Substitutions in a minibinder against a bacterial methylated-DNA--[protein]-cysteine S-methyltransferase

The starting design is a helical minibinder of 93 residues, and its target is a bacterial methylated-DNA--[protein]-cysteine S-methyltransferase, or possibly one domain of it. All structures and outcomes here come from prediction, not from measurement.

Target sequence: MKKYPPFYQKAWKACMTIPPGQTRSYKWLAARAGNPKAARAAAIAMKNNPFAPLVPCHRVIRSDGSLGGYSGPGGIKRKMRLLRKESQRKKSNQ

Starting binder sequence: PSEFDRNLEDLKRSLRKVLRASARGEDISELVEEAREAVVRLLKTLKEPPENIEKLKKYLDFIIENIGEISEKDLKVIKANFLSYIEMLEEEQ

The binder meets the target with its third and fourth helices. From helix 3, Y59 and F62 cover a largely nonpolar surface that includes target M16, F51, L54 and V55, while N66 and E69 engage target K13. From helix 4, V77, I78, F82 and Y85 lie along target M16, T17, P19, P53 and L54. Binder N81 makes hydrogen bonds in the middle of this stretch, and glutamates near the binder's C-terminus pair with basic target residues.

Each trial alters the template, meaning the best design so far, and is judged against it. Substitutions always refer to the binder.

Trial 1. Y85L replaces a helix 4 tyrosine that rests on P53 and L54 in a target loop. In the prediction, Y85L appears to impair binding severely, and the template is unchanged. The variant cannot be placed on the target with confidence, so its contacts are unknown. Leucine is hydrophobic but shorter, and it lacks the flat ring that often stacks well against proline, which may be what this site needs.

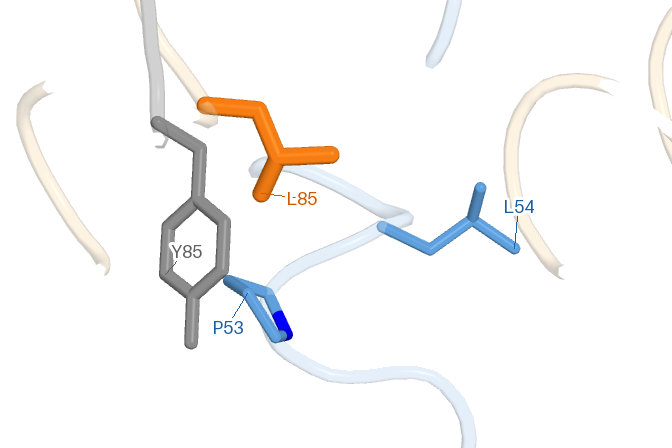
Y85L beside target P53 and L54, with the old side chain in gray, the new one in orange and target residues in blue. These views use one predicted model apiece and draw its polar contacts as dashes; a bond that most other predictions lack is treated as absent in the text.

Trial 2. L56I changes a helix 3 leucine that packs against target L54. In the L56I variant, the predicted bond with the target is stronger than in the template, so this design takes its place. I56 only grazes L54, and the contacts therefore do not explain the gain. Branching closer to the backbone may help the helix or its neighbouring side chains settle.

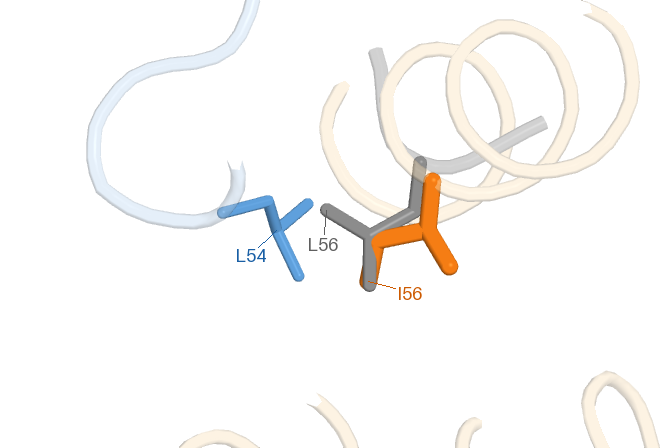
L56I shown with target L54.

Trial 3. K76E reverses the charge of a helix 4 residue that has no lasting contact with the target. When introduced into this binder, K76E has essentially no predicted effect on binding, and it is not kept. The glutamate finds no partner either. Although the target is rich in basic residues, this position is probably too far from them for its charge to count.

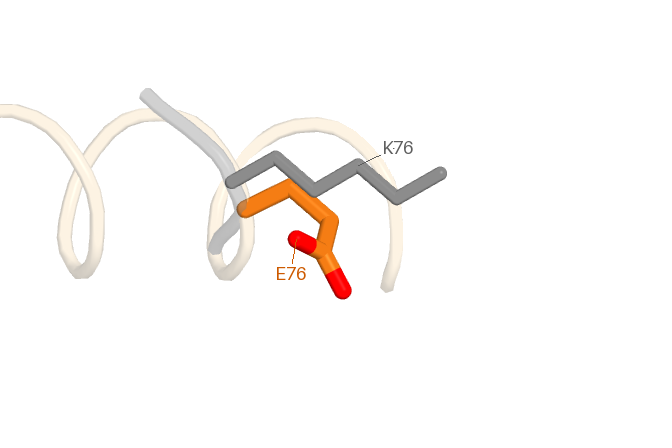
K76E, with no target residue near enough to draw.

Trial 4. E87Q removes the charge from a helix 4 glutamate that forms a salt bridge with target R89. Swapped into the template, the E87Q change does not appreciably alter predicted binding, and E87 stays. Glutamine still lies against R89, but without the ion pair. Salt bridges at the edge of an interface compete with water, which may be why this one is dispensable.

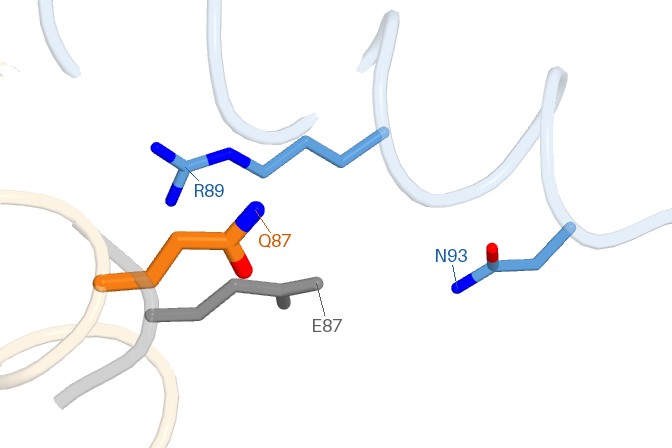
E87Q near target R89 and N93.

Trial 5. Y85L is tried on the template that now carries I56, again replacing the ring that covers target P53 and L54. The substitution appears to impair predicted binding greatly, and the tyrosine is retained. This time the model does place L85 against both residues. Touching the same partners is evidently not enough, and the large loss in both backgrounds suggests that tyrosine's size and shape matter.

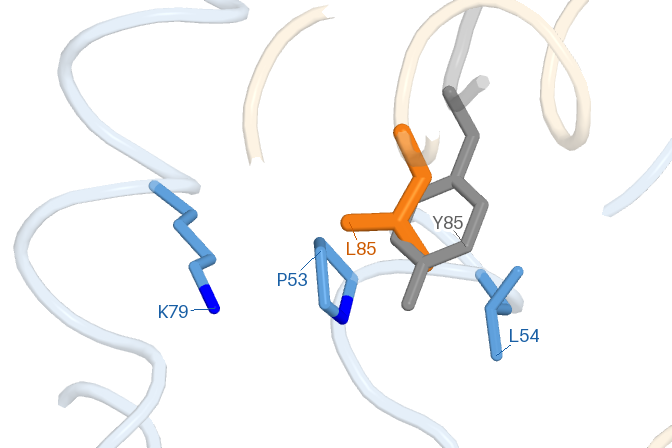
Y85L with target P53, L54 and K79.

Trial 6. V77W puts the largest side chain in place of a helix 4 valine that contacts target T17 and P19. In the V77W variant, the modelled bond with the target is weaker, so the template stands. Tryptophan touches the same residues, but contacts shift elsewhere. Binder I56, F62 and I70 gain packing on target L54, Q9 and K13 respectively, while F62 leaves target M1 and binder N81 loses its hydrogen bond to target R59. The bulky ring probably nudges the binder into a less favorable fit.

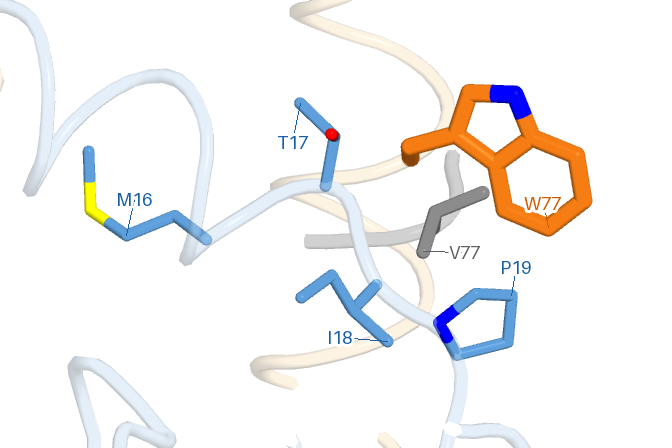
V77W alongside target M16, T17, I18 and P19.

Trial 7. N81Y replaces the helix 4 asparagine that hydrogen-bonds to the backbone of target M16 and I18 and to target R59. When introduced into this binder, N81Y sharply impairs predicted binding, and it is discarded. No reliable bound arrangement emerges. A compact amide can both donate and accept hydrogen bonds close to a backbone, whereas tyrosine probably cannot reproduce that geometry and may crowd the site.

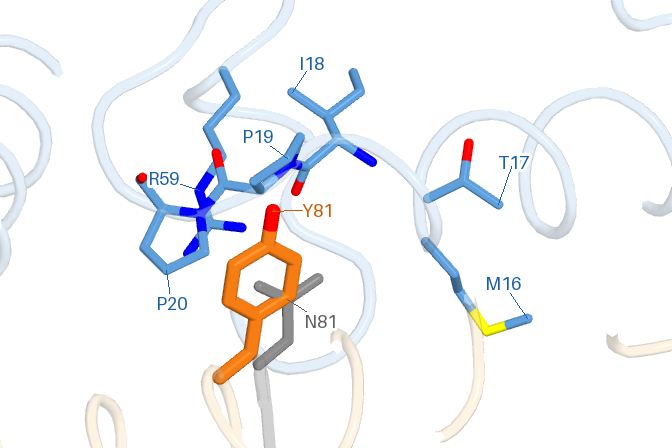
The N81Y variant laid onto the earlier design's pose, with target M16, T17, I18, P19, P20 and R59.

Trial 8. N66S+M88D alters both interface helices. N66 in helix 3 packs against and hydrogen-bonds to target K13, while M88 in helix 4 only brushes target P53, L82 and R89. Swapped into the template, the pair boosts predicted binding, and both substitutions are carried forward. S66 keeps the same interactions with K13 using a smaller side chain, and D88 forms a salt bridge with R89. Either a neater fit at K13 or the new charge pair could be responsible, and this trial cannot separate them.

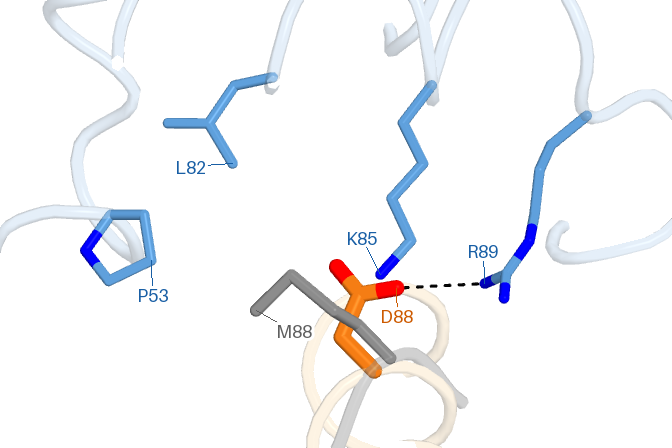
M88D with target P53, L82, K85 and R89.

Trial 9. K76E is tested on the new template, where K76 still makes no stable contact with the target. It appears to have no real effect on predicted binding, and the lysine remains. E76 again has no partner, which supports the view that this position lies outside the interface.

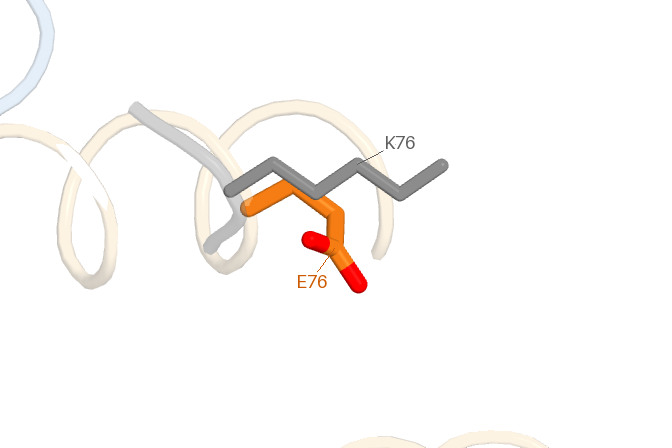
K76E, with no target residue within drawing range.

Trial 10. L42V shortens a leucine in helix 2 that has no persistent contact with the target. In the L42V variant, the computed bond with the target is about as strong as in the template, which is kept. Valine does not reach the target either. Any change is presumably absorbed within the binder without disturbing its binding face.

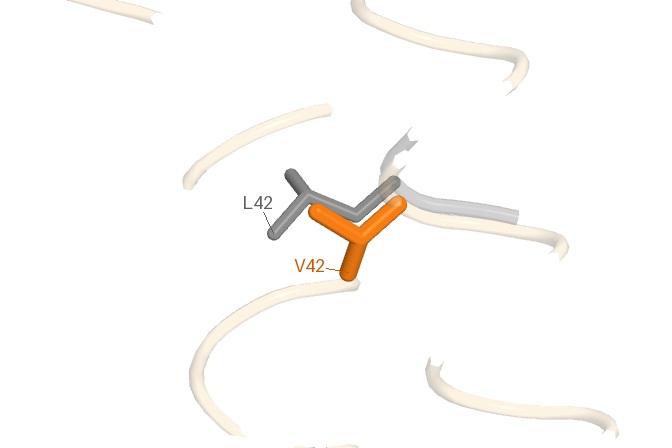
L42V, which has no target residue close enough to show.

Trial 11. S84G removes the side chain of a helix 4 serine that lightly touches target N93. When introduced into this binder, S84G leaves predicted binding about the same, and it is not adopted. G84 makes only glancing contact with target R89, and binder E91 loses its salt bridge to that arginine. Neither the serine nor that bridge seems to contribute much.

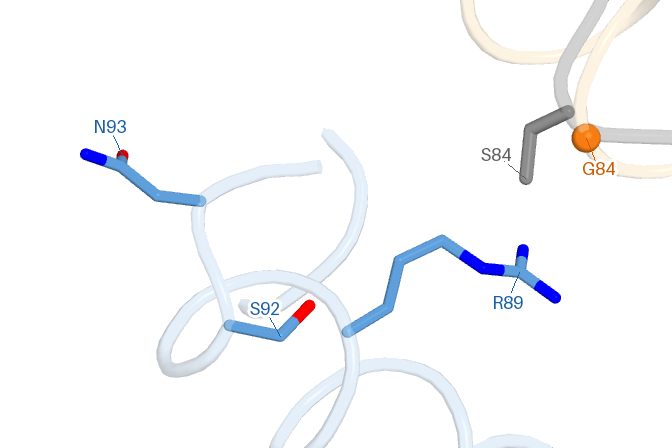
S84G near target R89, S92 and N93.

Trial 12. V77A trims the helix 4 valine that sits against target T17 and P19. Swapped into the template, the V77A change boosts predicted binding, and the variant becomes the new template. Alanine keeps the contact with T17 and gives up the one with P19. Taken with the loss from tryptophan, this suggests a tight spot where a small side chain lets the helix seat better. Alanine's strong preference for helices may also help.

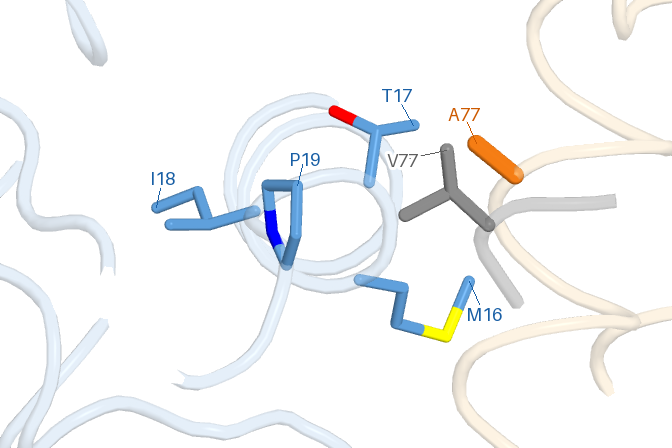
V77A alongside target M16, T17, I18 and P19.

Trial 13. F62Y+S66P changes residues one turn apart in helix 3. F62 nestles among target M1, Q9, W12, K13, M16 and F51, and S66 hydrogen-bonds to target K13. The pair appears to impair predicted binding severely, and neither substitution is kept. Y62 retains most of the packing and hydrogen-bonds to the backbone of Q9, but no longer packs on K13, while P66 has no stable target contact. Proline lacks a backbone amide hydrogen and could distort the helix, making it a likely culprit. The added tyrosine hydroxyl may also fit poorly, however, and neither is tested alone.

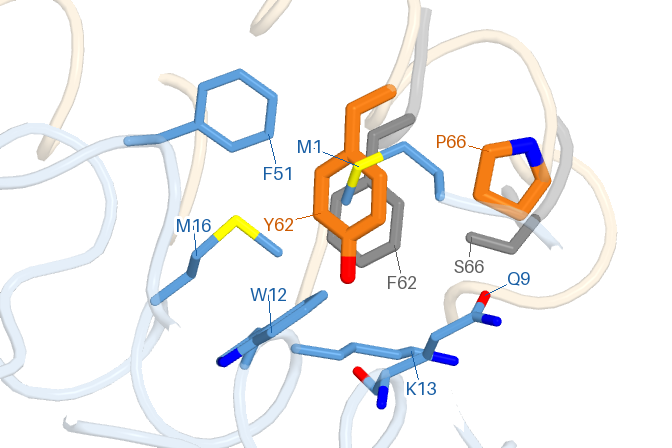
F62Y+S66P with target M1, Q9, W12, K13, M16 and F51.

Trial 14. E91D shortens a glutamate near the end of helix 4 that forms a salt bridge with target R89. In the E91D variant, the predicted bond with the target is about as strong as before, so the template is unchanged. Aspartate makes no lasting target contact, probably because it falls short. As in trial 11, losing this bridge costs little.

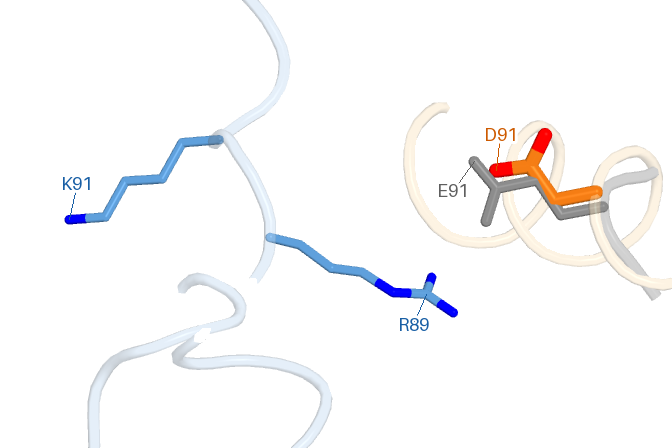
E91D near target R89 and K91.

Trial 15. I63L exchanges a helix 3 isoleucine, now only just in contact with target M16, for its isomer. When introduced into this binder, I63L has little or no predicted effect on binding, and I63 stays. Leucine is similarly marginal against M16, so the position seems to accept either shape.

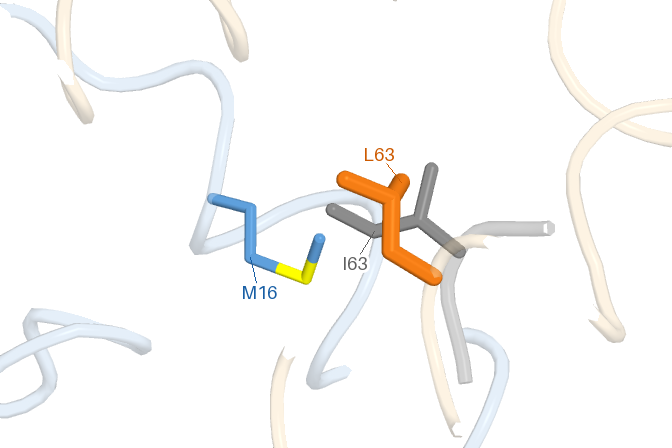
I63L beside target M16.

Trial 16. A77V+E87Q changes helix 4, where A77 touches target T17 and E87 now forms a salt bridge with target K91. Swapped into the template, the pair impairs predicted binding and is set aside. V77 reaches P19 again, while Q87 merely skims target R89. Binder N81 regains its hydrogen bond to target R59 and binder D88 pairs with target K85, but binder K55 and I78 lose packing on target F51 and T17 respectively. Valine is the likelier cause, since it reverses the gain of trial 12 and E87Q alone was neutral, though on an earlier template.

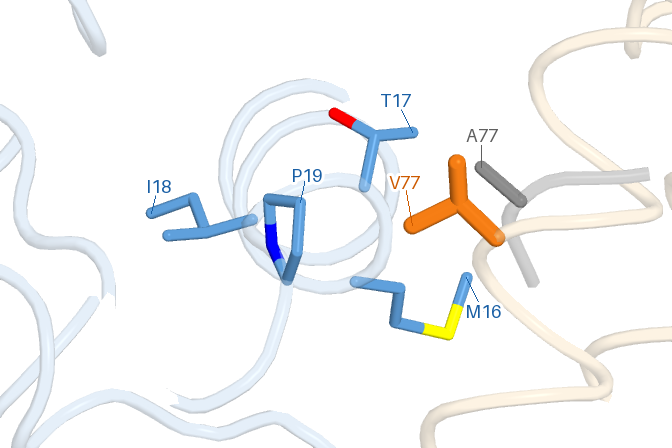
A77V with target M16, T17, I18 and P19.

Trial 17. D88M restores methionine in place of the helix 4 aspartate that pairs with target R89. D88M appears to have no appreciable effect on predicted binding, and the aspartate is kept. M88 packs against R89 instead of forming a salt bridge. This suggests that N66S supplied more of the gain in trial 8, although the template has since acquired A77.

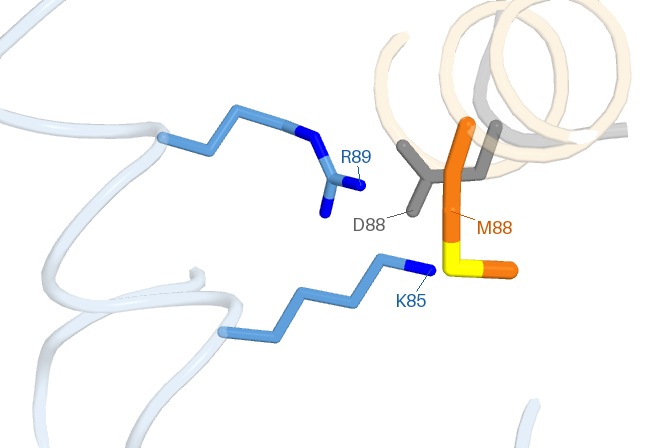
D88M near target K85 and R89.

The best design overall is the template from trial 12, which carries L56I+N66S+V77A+M88D. It is predicted to bind far better than the starting design, and its interface is modelled with confidence.

Final binder sequence: PSEFDRNLEDLKRSLRKVLRASARGEDISELVEEAREAVVRLLKTLKEPPENIEKIKKYLDFIIESIGEISEKDLKAIKANFLSYIEDLEEEQ

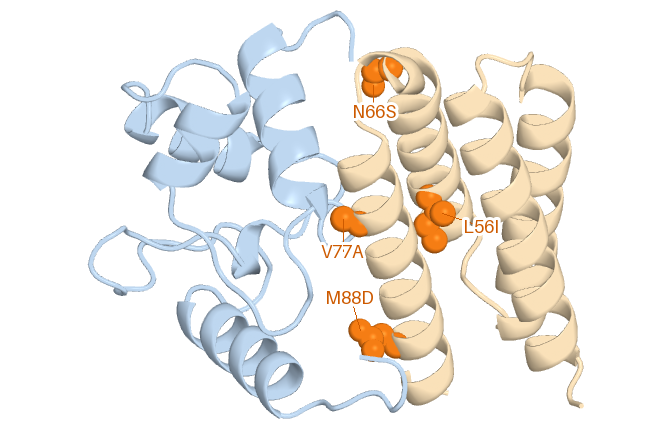
The whole final complex, with the target in pale blue, the binder in pale orange and side chains that differ from the start as orange spheres.

For this target, the predictions favor a hydrophobic centre with closely fitted polar contacts. The clearest requirements are binder Y85, whose ring covers target P53 and L54, and binder N81, whose amide meets the backbone of target M16 and I18. Binder Y59, F62, I78 and F82 complete the packing around target M16, F51 and L54, although none is tested individually.

The predictions also favor a small side chain at binder position 77, opposite target T17, and isoleucine over leucine at 56. Serine at 66, hydrogen-bonded to target K13, is probably helpful. Acidic residues at binder positions 87, 88 and 91 complement the target's basic edge, but each salt bridge seems individually expendable, and positions 42, 63, 76 and 84 tolerate the substitutions tried. The changes to avoid are bulk at 77 or 81, leucine in place of the ring at 85, and the pairing of tyrosine at 62 with proline at 66.